# A nanobody against an FMN-binding negative transcriptional regulator

The nanobody covered a surface of its target, an FMN-binding negative transcriptional regulator, where a helix and neighbouring loops lay alongside beta strands. Valine, proline and tryptophan side chains shared this surface with charged residues, most of them acidic. Nothing here was measured: every structure and outcome is a computed prediction.

Target sequence: MGHVSNTSAAASLYVPRFNVMDPDAVRPFVESVATAQLVTVGEDGVPDATFLPVLWEDDRLVGHLARANAHWRRIVDGSPALAIVTGPDAYISPSWYATKAEHGKVVPTWNYSVVHLRGRVCVHDDAGWVRGLVTRLTDRHESPRDEPWAVSDAPADYIEKNLRPIVGVSLLVESVEAKAKLSQNRSDEDRSGVASGLADDGRDPSSLVIS

Starting nanobody: QVQLVESGGALVQPGGSLRLSCAASGFLSGIDIMRWYRQAPGKEREWVAAIIISDGSTTYEDSVKGRFTISRDDARNTVYLQMNSLKPEDTAVYYCAANQLIWDDEYGRYRAKDHWGQGTQVTVSS

The predicted pose of the binder on its target:
Amino acid sequence: MGHVSNTSAAASLYVPRFNVMDPDAVRPFVESVATAQLVTVGEDGVPDATFLPVLWEDDRLVGHLARANAHWRRIVDGSPALAIVTGPDAYISPSWYATKAEHGKVVPTWNYSVVHLRGRVCVHDDAGWVRGLVTRLTDRHESPRDEPWAVSDAPADYIEKNLRPIVGVSLLVESVEAKAKLSQNRSDEDRSGVASGLADDGRDPSSLVIS
Amino acid sequence: QVQLVESGGALVQPGGSLRLSCAASGFLSGIDIMRWYRQAPGKEREWVAAIIISDGSTTYEDSVKGRFTISRDDARNTVYLQMNSLKPEDTAVYYCAANQLIWDDEYGRYRAKDHWGQGTQVTVSS
């Protein structure tokens, strides 16, 4: 009995127990994807969504929006919001399962990983805050390069001009629904077939089937 | 049931150094961030430093940058705060905190939960 009706009303991502992402893998997954759909609900109850690059720093997911994008004007500071982080996905052919030849009890599916980060959203219309974020985003994606570009490589007045049309956002992360659907319910032989089939299709099996 | 135990607080002279330790024990899966906070008499608790468990990256409050270093020893499940060039305004009770993703059976999701240590007193006085 207990809380069944309240649990079903929680509007959660459907995650079977064997597809629940290891909690130690959640932050690395979000950092690896590095983008999210930020979904907020304004005073009129209508959801808005924007796709944006993100960093998960401390307990906050941070990013920026174009000033011309009306989404930020509709954000109520401190209101509930959702960030959807979507990893690679692929169709999984039943022909890749070794057990097809045994019993034929195979069907197509999709493998994918997705994380829903829920919490409280705030807008940051502050030049210092935005400059700091842009610097950290740039450094994160440039640091692995042989000759990293830095914000200081460009003229300061040009940088300032290009910062004016953007506004910052942050999401204080309060809860996480994290799904990894990677053929965990299949035998080692079936998973090997999936890995081979994905590779033949030009896909990286390491993110699409559990080893 | 995460337990955090701080140690290393002491009385030191201005300009001195201390190393605080925070030993973590219990069910540690899902610990995502470890932090140090401090609370001076009559003031609100304030954040000092944080370390991300997955990649070791660190952040600091502006007034301690360059003087304090947060680090960890994975083998001992311990986080440290090396405090150099201590000032009287650093006098406070220092708290270790851990943010953990804990499975919530009621809602079928992880919740971010903070765990706190008991605190250790640092006093910087001549």
């Amino acid at each position: 009995m207990g809380h069944v009706s309240n649990t079903s009303a929680a509007a959660s991502l459907y995650v079977p127990r064997f597809n629940v992402m290891d909690p130690d893998a959640v932050r690395p997954f979000v950092e690896s994807v590095a983008t999210a759909q930020l979904v907020t609900v304004g005073e009129d109850g209508v959801p808005d969504a924007t796709f944006l690059p993100v960093l998960w720093e401390d307990d906050r997911l941070v990013g920026h929006l174009a000033r011309a994008n009306a989404h930020w004007r509709r954000i109520v500071d401190g209101s509930p919001a959702l960030a959807i982080v979507t990893g690679p996905d692929a169709y999984i052919s039943p022909s890749w399962y070794a057990t097809k030849a045994e019993h034929g009890k195979v069907v197509p599916t999709w493998n994918y990983s997705v994380v829903h980060l829920r919490g409280r959203v705030c807008v940051h219309d502050d030049a210092g805050w935005v400059r700091g974020l842009v610097t950290r985003l740039t450094d994160r994606h440039e640091s692995p390069r042989d000759e990293p570009w830095a914000v200081s490589d460009a003229p300061a007045d040009y940088i300032e001009k290009n910062l004016r049309p953007i506004v910052g956002v942050s999401l204080l992360v309060e809860s996480v629904e994290a799904k990894a659907k990677l053929s965990q319910n299949r035998s080692d032989e079936d998973r090997s077939g999936v890995a081979s089939g994905l590779a033949d299709d030009g896909r990286d099996p390491s993110s699409l089937v559990i080893s | 049931q995460v337990q955090l135990v701080e140690s290393g607080g002491a009385l030191v002279q201005p300009g001195g150094s201390l190393r605080l330790s925070c030993a973590a024990s219990g069910f540690l899966s899902g610990i995502d961030i470890m932090r140090w906070y401090r609370q001076a008499p009559g003031k609100e608790r304030e954040w000092v430093a944080a370390i991300i468990i997955s990649d070791g990256s660190t952040t600091y409050e502006d007034s301690v940058k360059g003087r304090f270093t947060i680090s960890r020893d994975d083998a001992r499940n311990t986080v440290y705060l090396q405090m150099n060039s201590l000032k009287p305004e650093d006098t406070a009770v220092y708290y270790c905190a851990a943010n953990q993703l804990i499975w919530d059976d009621e809602y079928g999701r992880y919740r971010a939960k903070d765990h706190w240590g008991q605190g250790t007193q640092v006093t910087v006085s001549s």

Residues are numbered sequentially along each chain, not by an antibody scheme. All substitutions were in the binder's three recognition loops, CDR1 to CDR3. Each mutant was built on and compared with the current lead, the best design up to that point.

## 1. Glycine 30 to isoleucine, tyrosine 110 to valine

With these substitutions, predicted binding moved sharply downward. In the starting binder, Gly30 of CDR1 hydrogen-bonded through its backbone to target Asp24. Tyr110 of CDR3 lay against target Val20, Pro23 and Val176 and hydrogen-bonded to the backbones of Met21 and Val176. The mutant could not be placed reliably on the target. Valine was probably too small to replace the ring, although isoleucine may also have strained CDR1.

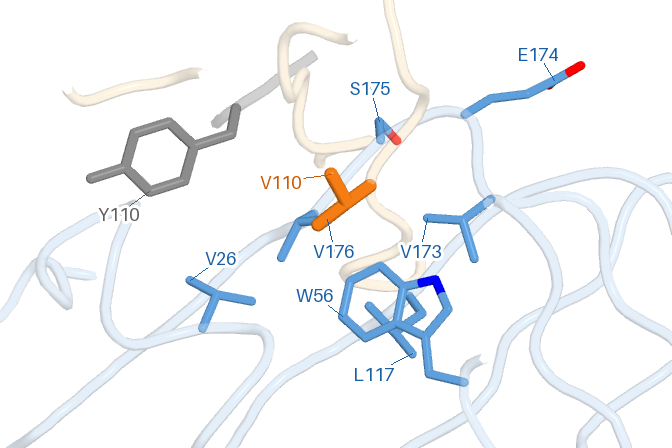
Tyrosine 110 to valine, overlaid on the lead's pose near target Val26 and Val176, with the old side chain gray, the new one orange and target residues blue. Here and below, any dashes link polar atoms that lie close in one sampled model; some don't hold up in repeat predictions, and the text doesn't count them.

## 2. Arginine 35 to asparagine, leucine 101 to alanine

Modelled engagement of the target waned severely. In the lead, Arg35 of CDR1 formed salt bridges with target Asp58 and Asp59, while Leu101 of CDR3 rested on target Val26. No dependable pose emerged for the mutant. Asparagine lacks arginine's charge and alanine lacks leucine's reach, so either could have been responsible.

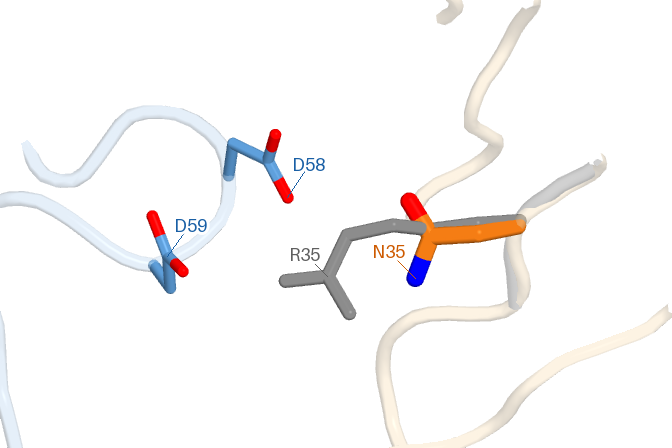
Arginine 35 to asparagine, overlaid on the lead's pose beside target Asp58 and Asp59.

## 3. Alanine 50 to aspartate, leucine 101 to tyrosine

Relative to the current lead, this pair made the predicted interaction much weaker. Ala50 of CDR2 had grazed target Asp58, so an aspartate there might have been repelled. Tyrosine may also have been too bulky where the binder's Leu101 met target Val26. The mutant's placement was too uncertain to check either idea.

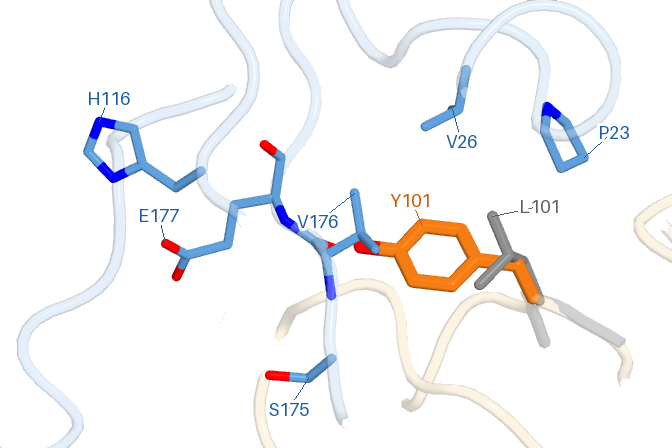
Leucine 101 to tyrosine, overlaid on the lead's pose near target Pro23, Val26 and Val176.

## 4. Aspartate 32 to leucine, arginine 111 to aspartate

Computationally, this mutant bound more favorably than the current lead. In CDR1, Asp32 had formed a salt bridge with target Arg27, whereas Leu32 settled against target Trp56. Covering an aromatic surface can be worth more than an exposed ion pair, which competes with water.

Position 111 in CDR3 only brushed target Glu174 and Ser175 before and after, but a contribution from it could not be excluded. Elsewhere, binder Trp103 and Asp105 lost contact with target Arg17, and binder Arg109 no longer sat near the like charge of target Arg118. This mutant became the current lead.

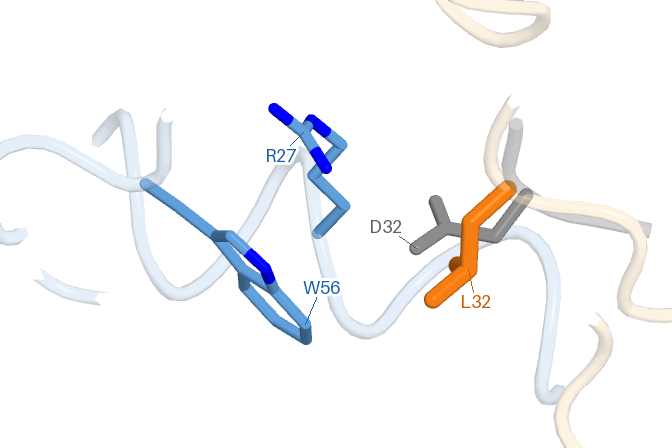
Aspartate 32 to leucine, with target Arg27 and Trp56.

## 5. Glycine 30 to asparagine, arginine 109 to asparagine

When these substitutions were modelled, the complex was strongly destabilized. In the current lead, Arg109 of CDR3 touched target Ser8 and Ser175 and hydrogen-bonded to the Ser8 backbone, while binder Gly30 still bonded to target Asp24. The mutant had no trustworthy pose. Asparagine may have been too short at 109, or CDR1 may have needed glycine's backbone freedom, which would also fit mutant 1.

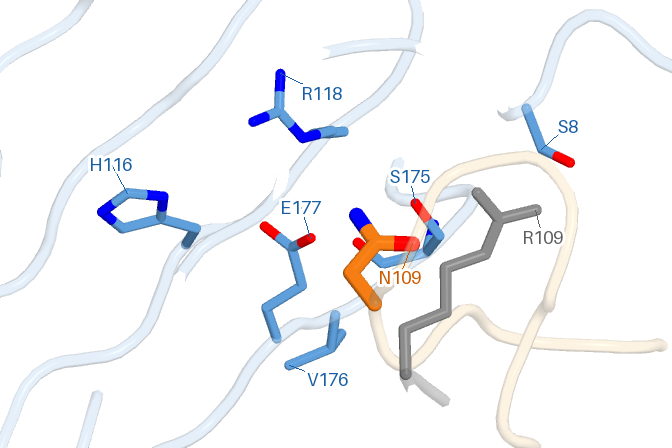
Arginine 109 to asparagine, overlaid on the lead's pose near target Ser8, Ser175 and Glu177.

## 6. Arginine 35 to tryptophan, tyrosine 110 to arginine

Predicted binding fell steeply with this pair, and the binder's position became uncertain. Tryptophan could not reproduce the salt bridges from binder Arg35 to target Asp58 and Asp59. Arginine, meanwhile, put a charge where the binder's Tyr110 ring had covered the nonpolar target residues Val20 and Pro23. Both were plausible mismatches.

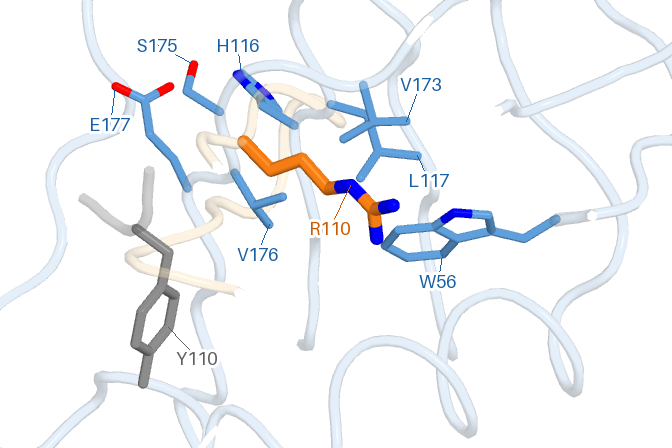
Tyrosine 110 to arginine, overlaid on the lead's pose near target Trp56, Val173 and Val176.

## 7. Arginine 35 to glutamate, tyrosine 107 to asparagine

Predicted engagement by this mutant waned. The salt bridges of binder Arg35 gave way to a glutamate near target Asp58, and binder Asp114 now lay near target Asp59, suggesting repulsion from this acidic loop. In CDR3, Asn107 lost tyrosine's faint contact with target Ser8, while in CDR1 Leu32 gained contact with target Arg27. The charge reversal fared less badly than mutants 2 and 6, perhaps because their second substitutions struck more important positions.

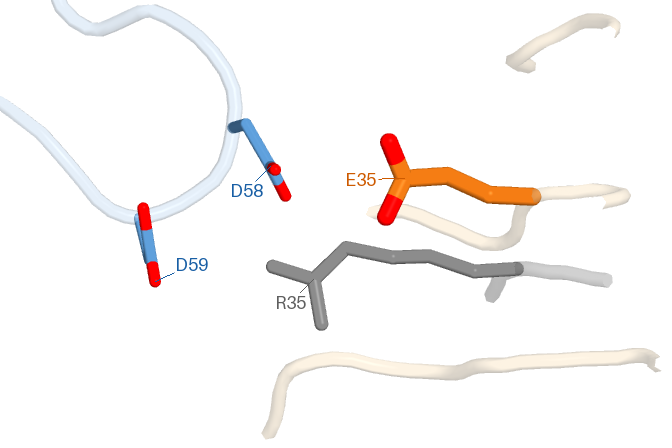
Arginine 35 to glutamate, with target Asp58 and Asp59.

## 8. Leucine 101 to phenylalanine, tyrosine 107 to glycine

Compared with the current lead, the modelled interaction was much weaker, and no reliable pose was found. Binder Leu101 had fitted against target Val26 and Val176. Alanine, tyrosine and now phenylalanine had all accompanied large losses, suggesting a space suited to a medium aliphatic side chain. None was tested alone, however, and glycine at 107 could have loosened CDR3.

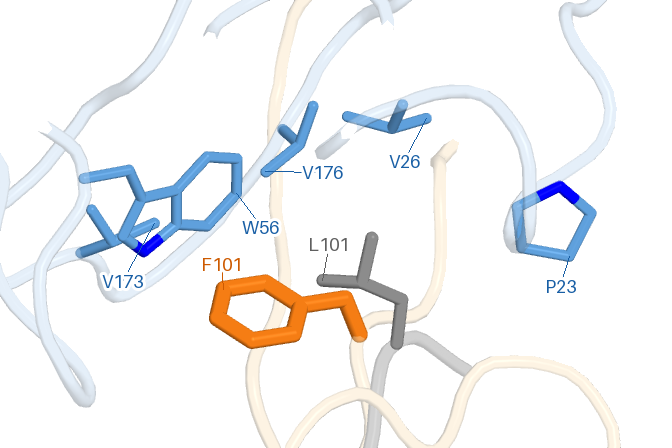
Leucine 101 to phenylalanine, overlaid on the lead's pose near target Pro23, Val26 and Val176.

## 9. Aspartate 55 to asparagine, tyrosine 107 to arginine

The binder carrying this pair was computed to bind better than the current lead. Asp55 of CDR2 had made no lasting contact, but Asn55 hydrogen-bonded to target Glu31. An amide can donate a hydrogen bond to a carboxylate that would repel aspartate, a likely source of the gain.

Arg107, like the tyrosine before it, only skimmed target Ser8, though its charge may have suited the acidic surface. Binder Leu32 and Ser54 also gained contact with target Arg27, as did binder Ile33 with target Asp59. Both substitutions were carried forward in the new lead.

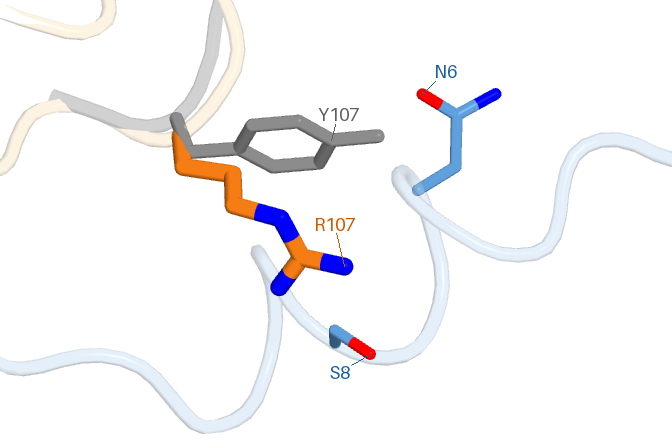
Tyrosine 107 to arginine, with target Asn6 and Ser8.

## 10. Isoleucine 52 to threonine, alanine 112 to proline

When this pair was modelled, the stability of the complex was essentially unaffected, and the lead was kept. Thr52 in CDR2, branched like isoleucine, still leaned on target Arg27. Pro112 in CDR3 stayed against target Glu174 but lost alanine's backbone hydrogen bond to it, consistent with proline's lack of an amide hydrogen. Binder Ile33 and Arg35 let go of target Asp59, while binder Arg109 gained a possibly compensating contact with target Glu177.

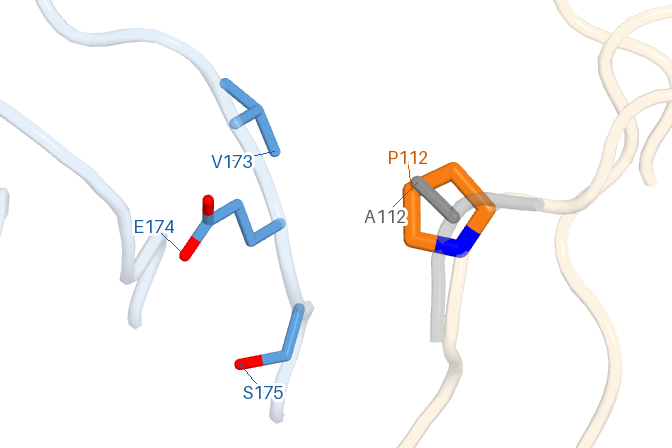
Alanine 112 to proline, with target Val173, Glu174 and Ser175.

## 11. Isoleucine 31 to leucine, leucine 32 to phenylalanine

These CDR1 substitutions sent predicted binding sharply downward. Binder residue 31 remained marginal to target Asp24, while Phe32 kept leucine's contact with target Arg27 but lost that with Trp56. The binder also lost contacts from Ile33 and Arg35 to target Asp59 and from Ser54 to target Arg27, although its Tyr110 gained target Val176. The rigid ring may have fitted poorly and displaced the loop, but Leu31 could also have reshaped it.

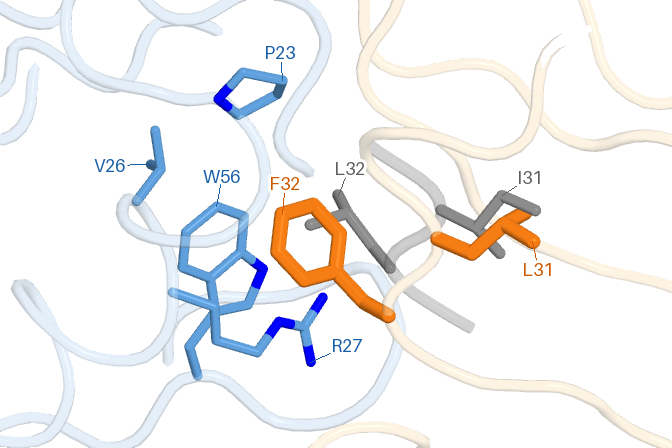
Leucine 32 to phenylalanine and isoleucine 31 to leucine, with target Pro23, Val26, Arg27 and Trp56.

## 12. Isoleucine 52 to aspartate, tryptophan 103 to serine

Modelled engagement of the target declined. Binder Asp52 replaced isoleucine's packing on target Arg27 with a salt bridge, but also approached the like charge of target Glu31. In CDR3, Ser103 lost tryptophan's contact with target Val20, and Tyr110 lost it too. Among other shifts, binder Gly108 gained a backbone hydrogen bond with target Ala178. The new polar contacts apparently did not repay the repulsion and the uncovered hydrophobic surface.

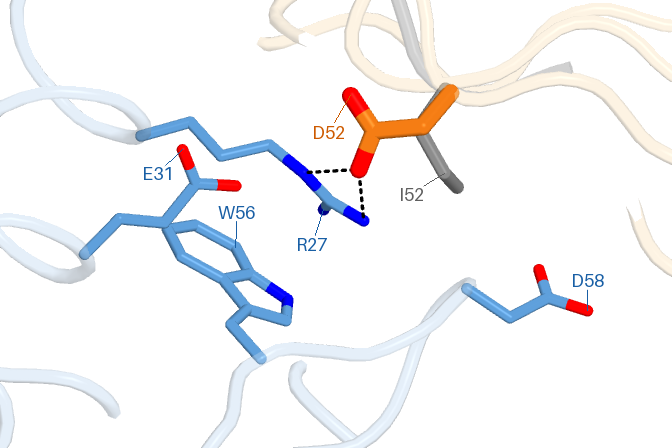
Isoleucine 52 to aspartate, with target Arg27, Glu31, Trp56 and Asp58.

## 13. Leucine 32 to methionine, tyrosine 110 to tryptophan

Relative to the current lead, the predicted interaction was neither stronger nor weaker, so neither substitution was kept. Binder Met32, flexible and nonpolar, retained leucine's contacts with target Arg27 and Trp56. Binder Trp110 still covered target Val20 and Pro23 and kept the backbone bond with Val176, losing the bond to Met21 but adding packing against Val176. Taken with mutants 1 and 6, this suggested that the aromatic ring mattered more than the hydroxyl.

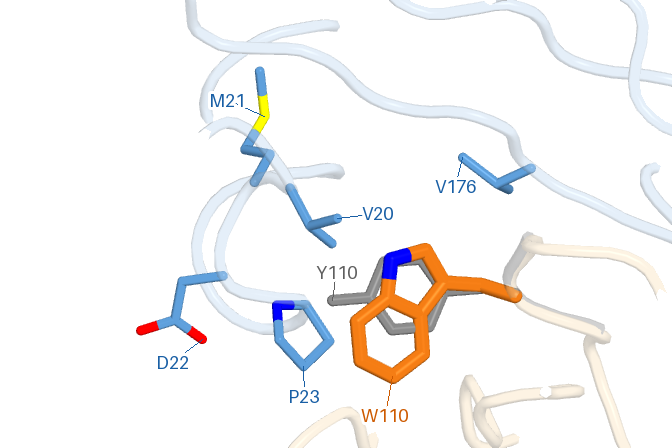
Tyrosine 110 to tryptophan, with target Val20, Met21, Pro23 and Val176.

## 14. Asparagine 55 to serine, alanine 112 to proline

Computationally, this mutant bound far less favorably than the current lead. The binder's shorter Ser55 lost the hydrogen bond to target Glu31, and its Ser54 lost contact with target Arg27. As in mutant 10, the backbone bond to target Glu174 and the contacts with target Asp59 disappeared. Because proline had been tolerated there, suspicion fell on the loss of Asn55, alone or combined with the proline.

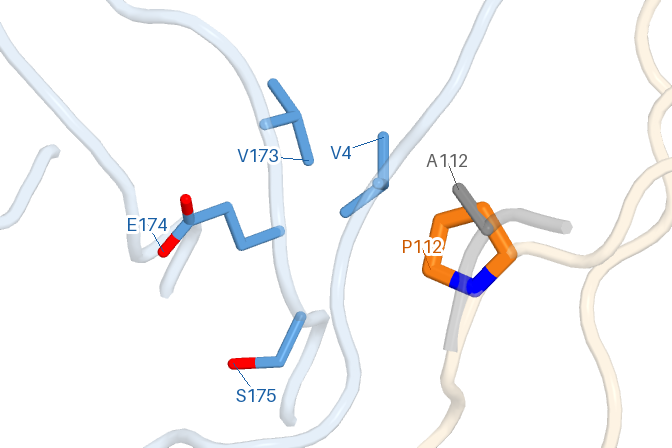
Alanine 112 to proline, with target Val4, Val173, Glu174 and Ser175.

## 15. Tryptophan 103 to phenylalanine, glutamate 106 to serine

With these CDR3 substitutions modelled, the complex was about as stable as before, and the lead stood. Binder Phe103 preserved tryptophan's contact with target Val20 and also reached target Arg17, so a smaller ring seemed sufficient. Binder Ser106 gave up glutamate's hydrogen bond and packing with target Ser5. That loss was either minor or offset by the gains, which included binder Tyr110 packing against target Val176.

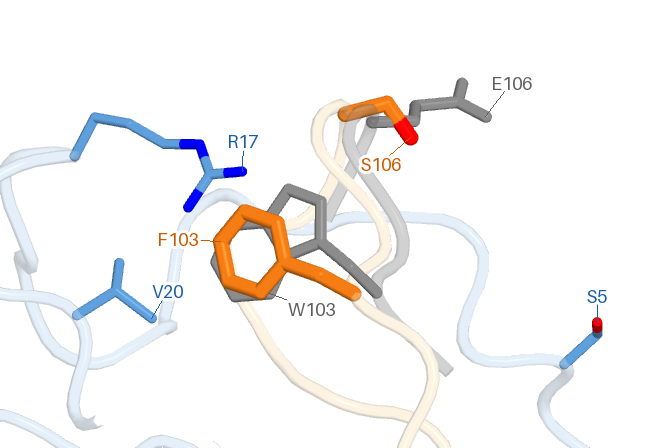
Tryptophan 103 to phenylalanine and glutamate 106 to serine, with target Ser5, Arg17 and Val20.

## 16. Leucine 28 to threonine, isoleucine 102 to valine

Predicted binding showed no clear shift, and the lead was retained. Neither position 28 in CDR1 nor position 102 in CDR3 made persistent contact with the target before or after, which probably explains the tolerance.

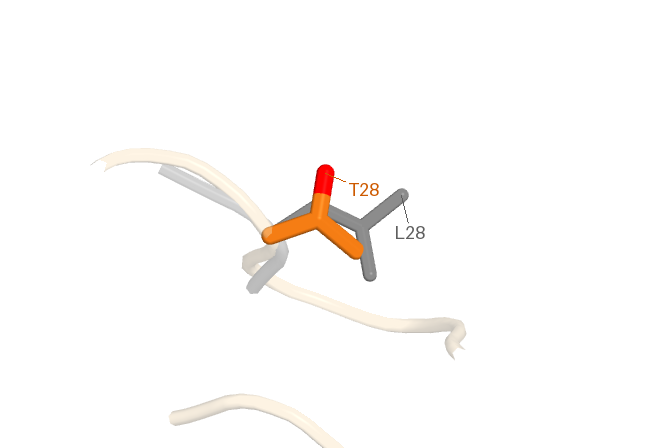
Leucine 28 to threonine, with no target residue near enough to draw.

## What this target wants from a binder

The best design was mutant 9, which carried aspartate 32 to leucine, aspartate 55 to asparagine, tyrosine 107 to arginine and arginine 111 to aspartate. It was predicted to bind far better than the starting nanobody, with a confidently modelled interface.

Final nanobody: QVQLVESGGALVQPGGSLRLSCAASGFLSGILIMRWYRQAPGKEREWVAAIIISNGSTTYEDSVKGRFTISRDDARNTVYLQMNSLKPEDTAVYYCAANQLIWDDERGRYDAKDHWGQGTQVTVSS

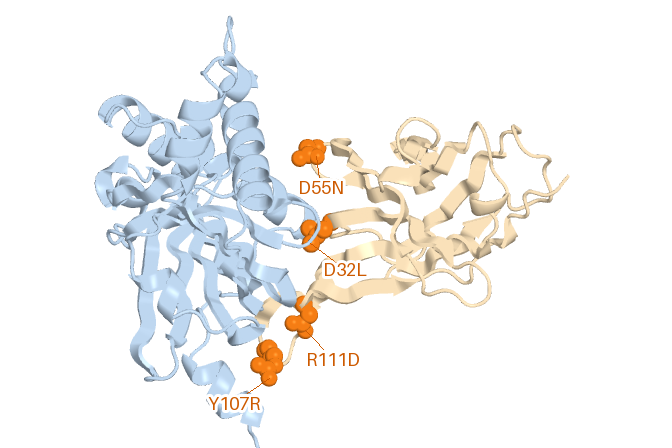
The whole final complex, with the target pale blue, the binder pale orange and the side chains that differ from the start as orange spheres.

Because substitutions came in pairs, preferences at single positions remain inferences. On the target's nonpolar surface, the predictions favored a binder with leucine or methionine at 32 against Trp56, leucine at 101 against Pro23, Val26 and Val176, and aromatic rings at 103 and 110 over Val20. For the target's acidic residues, they favored binder Arg35 facing Asp58 and Asp59, binder Asn55 facing Glu31, and binder Gly30 with its backbone toward Asp24. Binder position 52 accepted isoleucine or threonine against target Arg27. The backbones of binder residues 110 and 112 paired with the target strand at Val176 and Glu174, and binder Arg109 seemed worth keeping alongside them.

The predictions argued against acidic side chains at binder positions 35, 50, 52 and 55, rings at 32 and 101, and small side chains at 101, 103 and 110. Overall, they favored well-fitted nonpolar contacts bordered by positive or neutral hydrogen-bond donors facing the target's carboxylates.